# A minibinder at the loops of a YceI-like protein

A phenylalanine on a loop is the landmark of this site, which also takes in a second, proline-rich loop and neighbouring strands bearing aromatic side chains. The target is a lipid/polyisoprenoid-binding YceI-like domain-containing protein from Acidobacteriota, and the binder is a helical miniprotein of 92 residues. Every structure here is predicted, and every judgement of binding is computed from those models rather than measured.

Target sequence: MNLAGTWNLEVATPFGKHPATLVFEGTGDALNGHITSRLGDAQLGDLSVSDDGFNASVSLDFQGKPYDAAIAGRVDDDQIDGTIKVKHPIAPTIKYTGTRASQ

Starting binder: GELNSPEEIVENAYRLYKEVVKKTGSEDKGALAFAKPVGYVVQMGINPKEIKRLAKKYLSKSQYRKLYEFVKAKGDPEYKDFLEFLKELAEN

In silico complex, binder last:
């Protein structure tokens, strides 16, 4: 499974579906990721890659406040789907899907 | 992506209510599954007055009061804002 490249995501939040771009760069232990969206950019931390996906941490900005979250994804060819679990007492699990960007 | 309307937000949460009731047979679990995402959107400051107004149409005051007592019994200070939300809907 190859994570590297750009992924165009649709993130299903309680207040709407939002596009985001997830980019993985590098190889092996130097693989890193970041997310770009209207809300801003965030780097993935603690990136762990498995046979069919990944797990990582991210700090998300909501209304000027940072929230820590766990992001996980499963990859099948050029398709990705996964979850974002914000560290908040009543936050729902956020689901996302996406496709590898052309190019 | 544009934000969903207040109506769409609350309707989507009610879809969760129905799914949870169907899966579990519990109206109480369904009510909690509705109230958490709605309360979360209110805490995020997204159309909070309109969202609260609409939420009153989907669950009864007694359902909100039951949720309030259930969450209050947990005794967790992180639920302070959620308790305020539930209490407001239970009483108004």
């Amino acid at each position: 499974m190859n994570l590297a490249g750009t992924w165009n995501l649709e993130v299903a939040t309680p207040f709407g579906k939002h596009p985001a771009t997830l980019v993985f760069e590098g190889t092996g232990d130097a693989l890193n990721g970041h997310i770009t969206s209207r809300l801003g950019d965030a780097q993935l931390g603690d990136l762990s890659v498995s046979d069919d996906g990944f797990n990582a941490s991210v700090s998300l900005d909501f209304q000027g406040k940072p929230y820590d979250a766990a992001i996980a994804g499963r990859v099948d060819d050029d398709q990705i789907d996964g979850t974002i679990k914000v560290k908040h007492p009543i936050a729902p699990t956020i689901k996302y899907t996406g496709t590898r960007a052309s190019q | 992506g544009e934000l969903n309307s207040p109506e769409e937000i609350v309707e989507n949460a009610y879809r969760l209510y129905k799914e949870v009731v169907k899966k579990t047979g519990s109206e109480d679990k369904g009510a909690l599954a509705f109230a958490k995402p709605v309360g979360y959107v209110v805490q995020m400051g997204i159309n909070p007055k309109e969202i609260k107004r609409l939420a009153k149409k989907y669950l009864s005051k007694s359902q909100y009061r039951k949720l309030y007592e259930f969450v209050k019994a947990k005794g967790d200070p992180e639920y302070k804002d959620f308790l305020e939300f539930l209490k407001e809907l239970a009483e108004n």

The landmark is target Phe15, surrounded by binder Leu3, Asn4, Ile9 and Ile46. The binder's second helix reaches from target Pro14 to the proline-rich loop, His88 to Pro92, which binder Glu78, Tyr79 and Phe82 also touch. Each variant is compared with its parent, the best design so far.

## The second helix and the proline-rich loop

The first variant changes binder Tyr40 to Val. The tyrosine, on the second helix, lies against target Pro14, His88, Ile90, Ala91 and Pro92. I'd call this a loser for predicted binding, and the parent stays. Valine reaches only Ile90, so it is probably too short to bridge the two target loops.

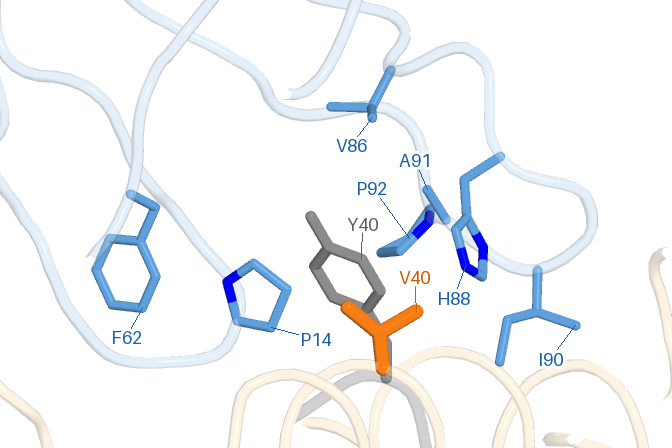
Binder Tyr40 to Val, with the old side chain gray, the new one orange, and target residues including Pro14, His88 and Ile90 blue. These views use one predicted model apiece and draw its polar contacts as dashes; some don't hold up in repeat predictions, and the text doesn't count them.

One turn along, binder Gln43 hydrogen-bonds to target His88 and leans on Ile90. If Gln43 to Asp goes ahead, the parent is predicted to be outperformed, so Asp43 is carried forward. Aspartate gives up Ile90 but keeps the hydrogen bond. A carboxylate may be the better partner for the histidine, particularly with the positive charge of target Lys65 nearby.

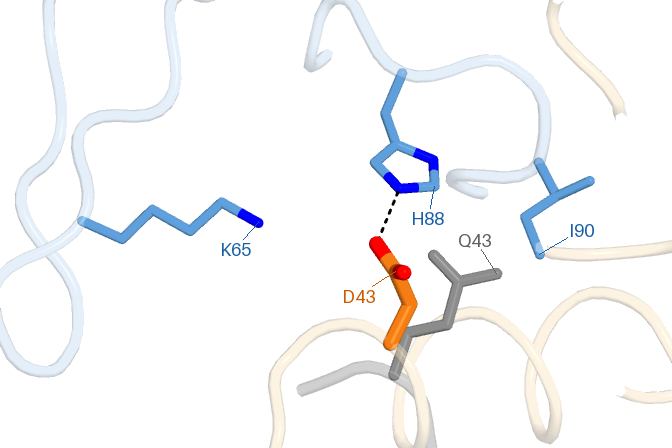
Binder Gln43 to Asp beside target Lys65, His88 and Ile90.

Next comes Tyr79 to Val, in a binder loop where the ring covers target Pro89 and Ile90. The predicted call is reduced binding, and tyrosine stays. Valine only grazes Pro89 and loses Ile90, which suggests that this position needs reach as well as hydrophobicity.

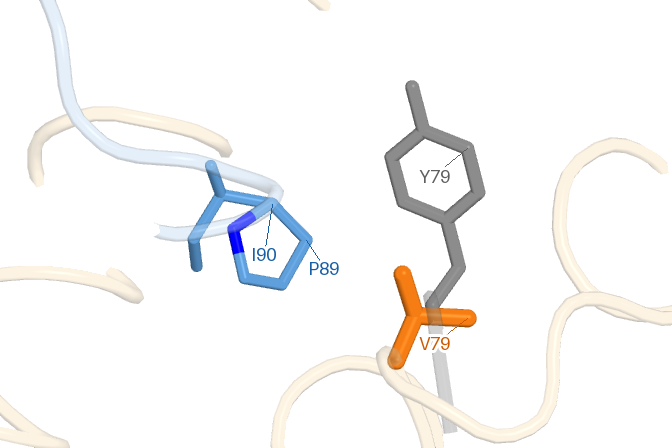
Binder Tyr79 to Val opposite target Pro89 and Ile90.

## The amino-terminal loop

Two binder changes arrive together, Leu3 to Tyr and Lys49 to Glu. In this parent the leucine touches target Phe15 and Phe62, while the lysine, on the third helix, has no consistent partner on the target. I'd call the pair a predicted winner, and both are kept. Tyr3 meets the same phenylalanines, perhaps more fully with its broad ring, and Glu49 makes no lasting contact either. This comparison alone cannot divide the credit.

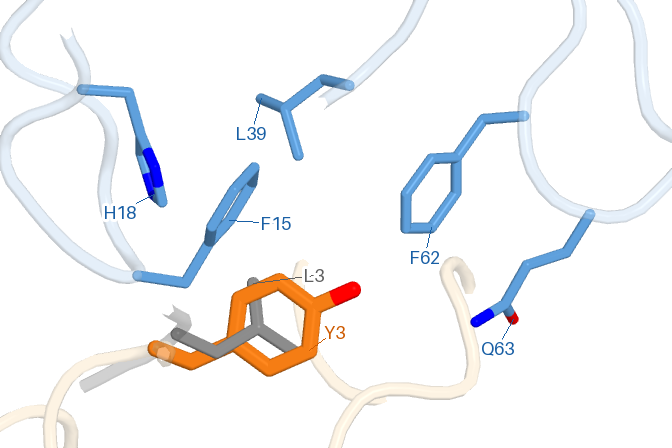
Binder Leu3 to Tyr among target Phe15, His18, Leu39, Phe62 and Gln63.

## Around target His88 and Ile90

Binder Asp43 to Glu is paired with Phe82 to Leu. The aspartate now forms a salt bridge with target Lys65 alongside its bond to His88, and Phe82, on the fifth helix, rests on target Ile90. With these changes made, the parent is expected to be much the better binder, so neither is kept. The variant cannot be placed reliably on the target, leaving no contacts to interpret. A longer acid could misalign the polar pairing and leucine could loosen the packing, but either change might be responsible.

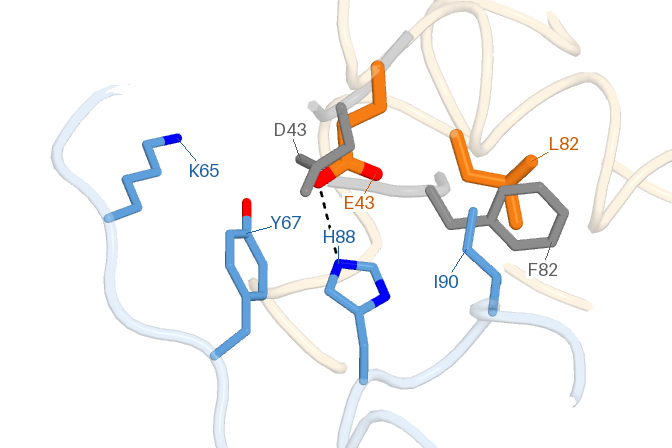
Binder Asp43 to Glu and Phe82 to Leu, with target Lys65, Tyr67, His88 and Ile90.

Now take binder Tyr40 to Val with Asp43 to His, replacing both the ring between the target loops and the acid facing target Lys65 and His88. The prediction is sharply reduced binding, and the parent stands. Val40 touches only Ile90, while His43 brushes Lys65 and Tyr67 without the salt bridge or hydrogen bond. Binder Pro37 picks up target Pro14, but binder Met44 loses Tyr67. The packing and polar losses probably compound each other.

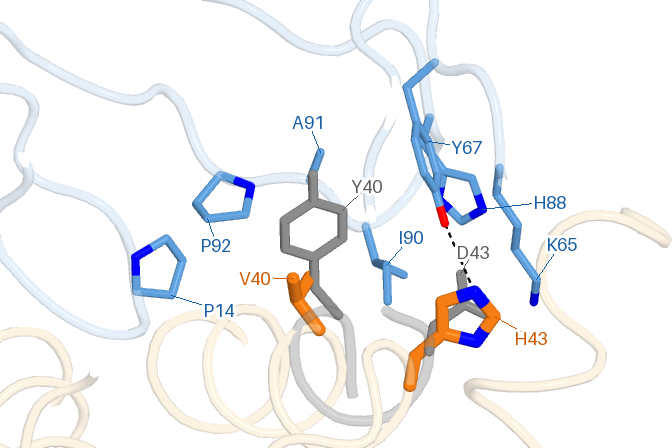
Binder Tyr40 to Val and Asp43 to His near target Pro14, Lys65, Tyr67, His88 and Ile90.

Binder Tyr40 to Ile puts a somewhat longer branched side chain in place of the ring spanning target Pro14 and the proline-rich loop. I'd call it a heavy loser in the prediction, and it is dropped. Isoleucine reaches Pro14 and Ile90 but misses His88, Ala91 and Pro92, and binder Met44 again comes off target Tyr67. A branched aliphatic group seems a poor substitute for a flat ring here.

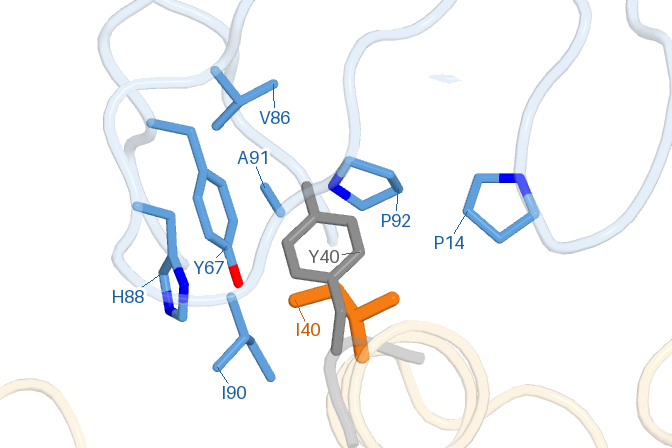
Binder Tyr40 to Ile amid target Pro14, Tyr67, His88, Ile90, Ala91 and Pro92.

## The patch at target Phe15 and Phe62

Binder Ile46, in the loop after the second helix, sits against target Phe15 and Phe62. If Ile46 to Val goes ahead, the parent remains the better predicted binder, so isoleucine stays. Valine touches both rings too, so the contacts don't explain the loss, though it may fill the space less snugly.

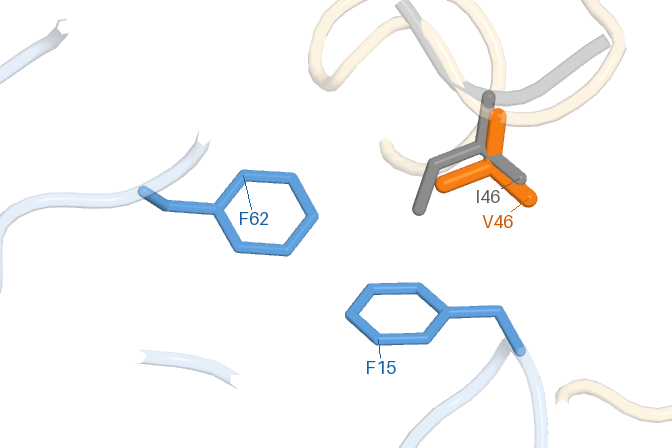
Binder Ile46 to Val beside target Phe15 and Phe62.

Binder Ile46 to Tyr offers those same phenylalanines a larger neighbour. The computed call is weaker binding, and the change is set aside. Tyrosine keeps Phe15 but loses Phe62. Elsewhere, binder Tyr3 gains target Leu39 and binder Asp43 settles against His88, while binder Val41 leaves Pro14. I read this as the interface shifting around a side chain too bulky for its place.

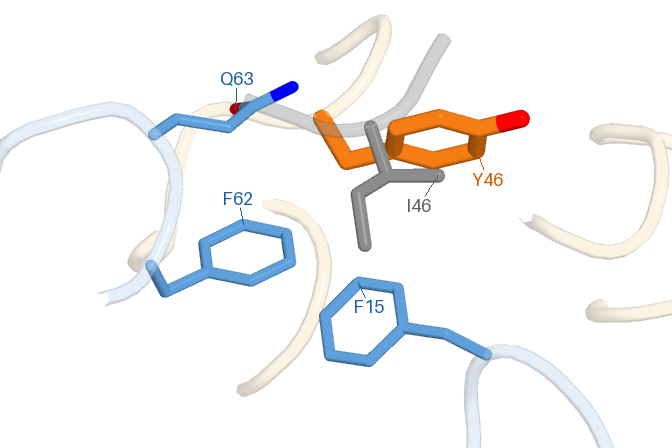
Binder Ile46 to Tyr with target Phe15, Phe62 and Gln63.

## Across both target loops

The next variant combines binder Tyr3 to Pro with Tyr40 to Arg. The first tyrosine lies on target Phe15 and Phe62, and the second joins Pro14 to the proline-rich loop. I'd call this a loser by a wide predicted margin, and both changes are discarded. No dependable arrangement of the complex emerges. Proline removes a ring and constrains the backbone, while arginine brings charge to a largely nonpolar surface, so either could do the damage.

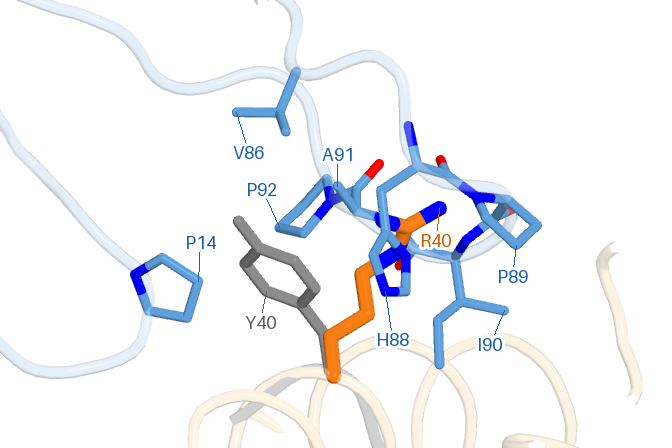
Binder Tyr40 to Arg, overlaid on the parent's pose, near target Pro14 and His88 through Pro92.

## The flank at target Pro89 and Ile90

Binder Phe82 to Ala cuts the ring touching target Ile90 back to a methyl group. If that goes ahead, the parent is predicted to bind far better, and so Phe82 stays. The modelled variant finds no trustworthy position on the target. That is a large effect for so local a contact, and I suspect the ring also supports the binder's own packing.

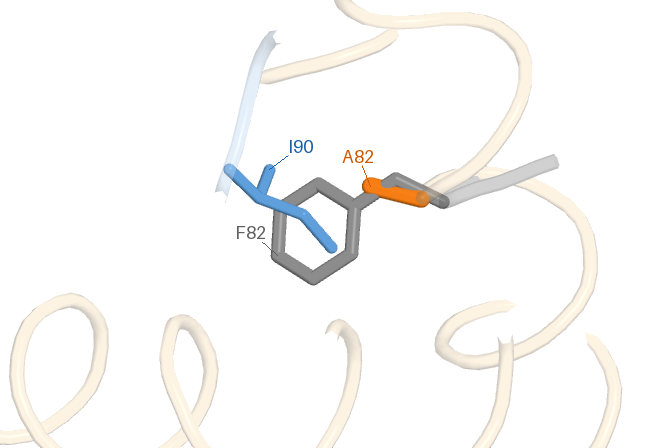
Binder Phe82 to Ala, superimposed on the parent's pose, beside target Ile90.

Consider binder Glu78 to Val, at a loop position that leans on target Pro89. The predicted call is essentially unchanged binding, and the parent is retained. Valine also touches the proline, suggesting that this contact does not need a charge.

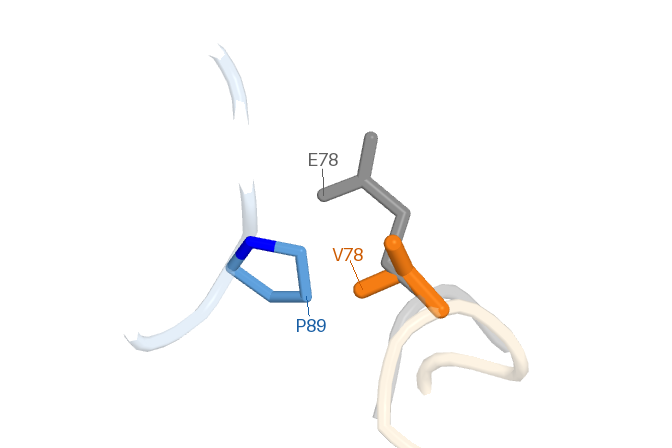
Binder Glu78 to Val next to target Pro89.

Binder Glu78 to Asp keeps the charge beside target Pro89 but shortens the side chain. I'd call it a loser for modelled binding, so glutamate stays. The proline contact persists and offers no clear explanation. Possibly glutamate's methylenes and valine's methyls both supply a nonpolar surface that aspartate cannot match.

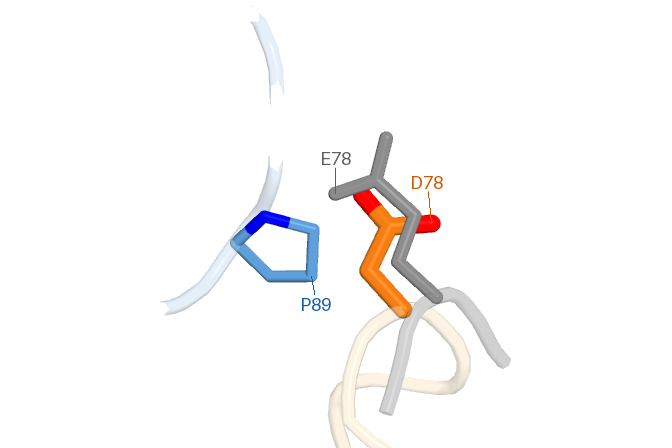
Binder Glu78 to Asp next to target Pro89.

Binder Tyr79 to Val returns in the current parent, where the ring still covers target Pro89 and Ile90. With this change, the parent is expected to be the better binder by far, and it stands. Valine holds Pro89 but not Ile90. Across the interface, binder Tyr3 gains target His18 and binder Met44 loses Phe15. Losing Ile90 is common to both backgrounds, which makes it the likeliest cause.

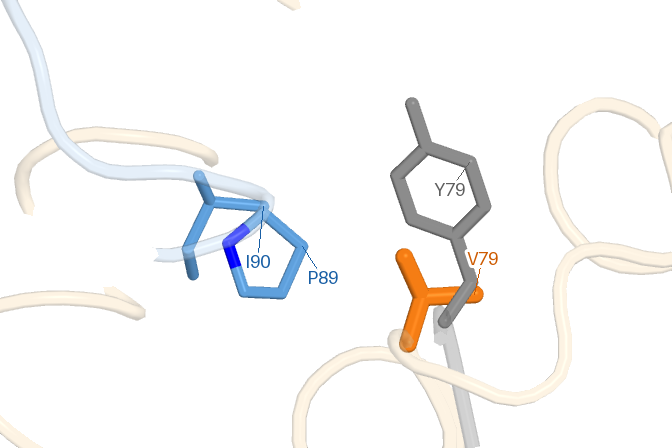
Binder Tyr79 to Val with target Pro89 and Ile90.

## Beside target Pro14 and Phe15

Binder Tyr3 to Leu restores the starting residue against target Phe15 and Phe62, leaving binder Glu49 in place. The prediction is reduced binding, so Tyr3 stays. Leucine keeps Phe15 but here misses Phe62. This isolates a benefit from the tyrosine itself. Since leucine does touch Phe62 in an earlier parent, the ring probably makes that contact fuller or more dependable.

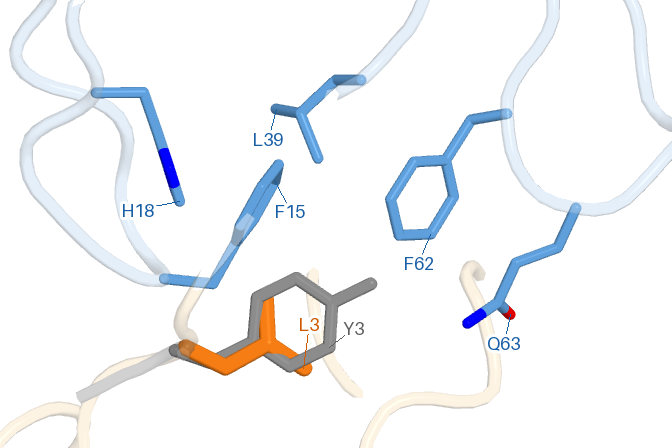
Binder Tyr3 to Leu among target Phe15, His18, Leu39, Phe62 and Gln63.

Binder Tyr40 to Phe removes just the hydroxyl from the ring lying against target Pro14, His88, Ile90, Ala91 and Pro92. I'd call it a winner for predicted binding, and it is kept. Phenylalanine has the same partners, so the contacts alone don't account for the gain. The hydroxyl shows no hydrogen bond to the target, and removing it may spare the cost of burying an unpaired polar group while preserving the shape that valine and isoleucine lack.

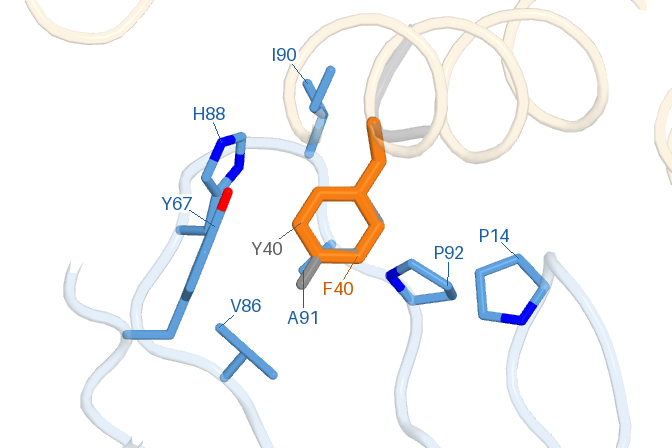
Binder Tyr40 to Phe amid target Pro14, Tyr67, His88, Ile90, Ala91 and Pro92.

## The whole interface

The best design overall carries Leu3 to Tyr, Tyr40 to Phe, Gln43 to Asp and Lys49 to Glu. It is predicted to bind far better than the starting design, and its interface is modelled with confidence.

Final binder: GEYNSPEEIVENAYRLYKEVVKKTGSEDKGALAFAKPVGFVVDMGINPEEIKRLAKKYLSKSQYRKLYEFVKAKGDPEYKDFLEFLKELAEN

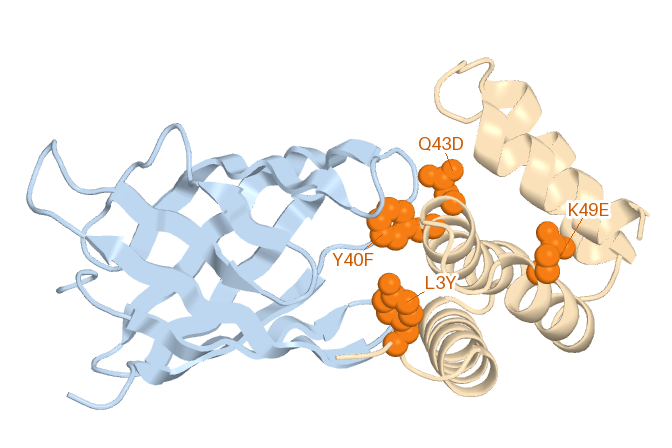
The final complex, with the target pale blue, the binder pale orange, and side chains that differ from the start as orange spheres.

The predictions favor a binder that covers both target loops with aromatic rings. Between the loops, binder position 40 does best with phenylalanine, followed by tyrosine. Binder Tyr79 and Phe82 supply the rings against target Ile90, while position 78 accepts glutamate or valine beside Pro89.

Around target Phe15 and Phe62, the models prefer isoleucine at binder position 46 and tyrosine at position 3, which in the final complex also hydrogen-bonds to target Gln63. Binder Asn4 bonds backbone to backbone with Phe15, and binder Ile9, Val41 and Met44 complete the nonpolar surround, though these positions are untested. At binder position 43, the favored residue is aspartate, a short acid that pairs with target Lys65 and His88. Binder Glu49 has no demonstrated role.

The binder changes to avoid, by these predictions, are small or branched replacements for the rings at 3, 40, 79 and 82, valine or tyrosine at 46, and aspartate at 78. Proline at 3, arginine at 40, glutamate or histidine at 43 and leucine at 82 are suspect, but each fares badly only in company with another change, never having been tried alone.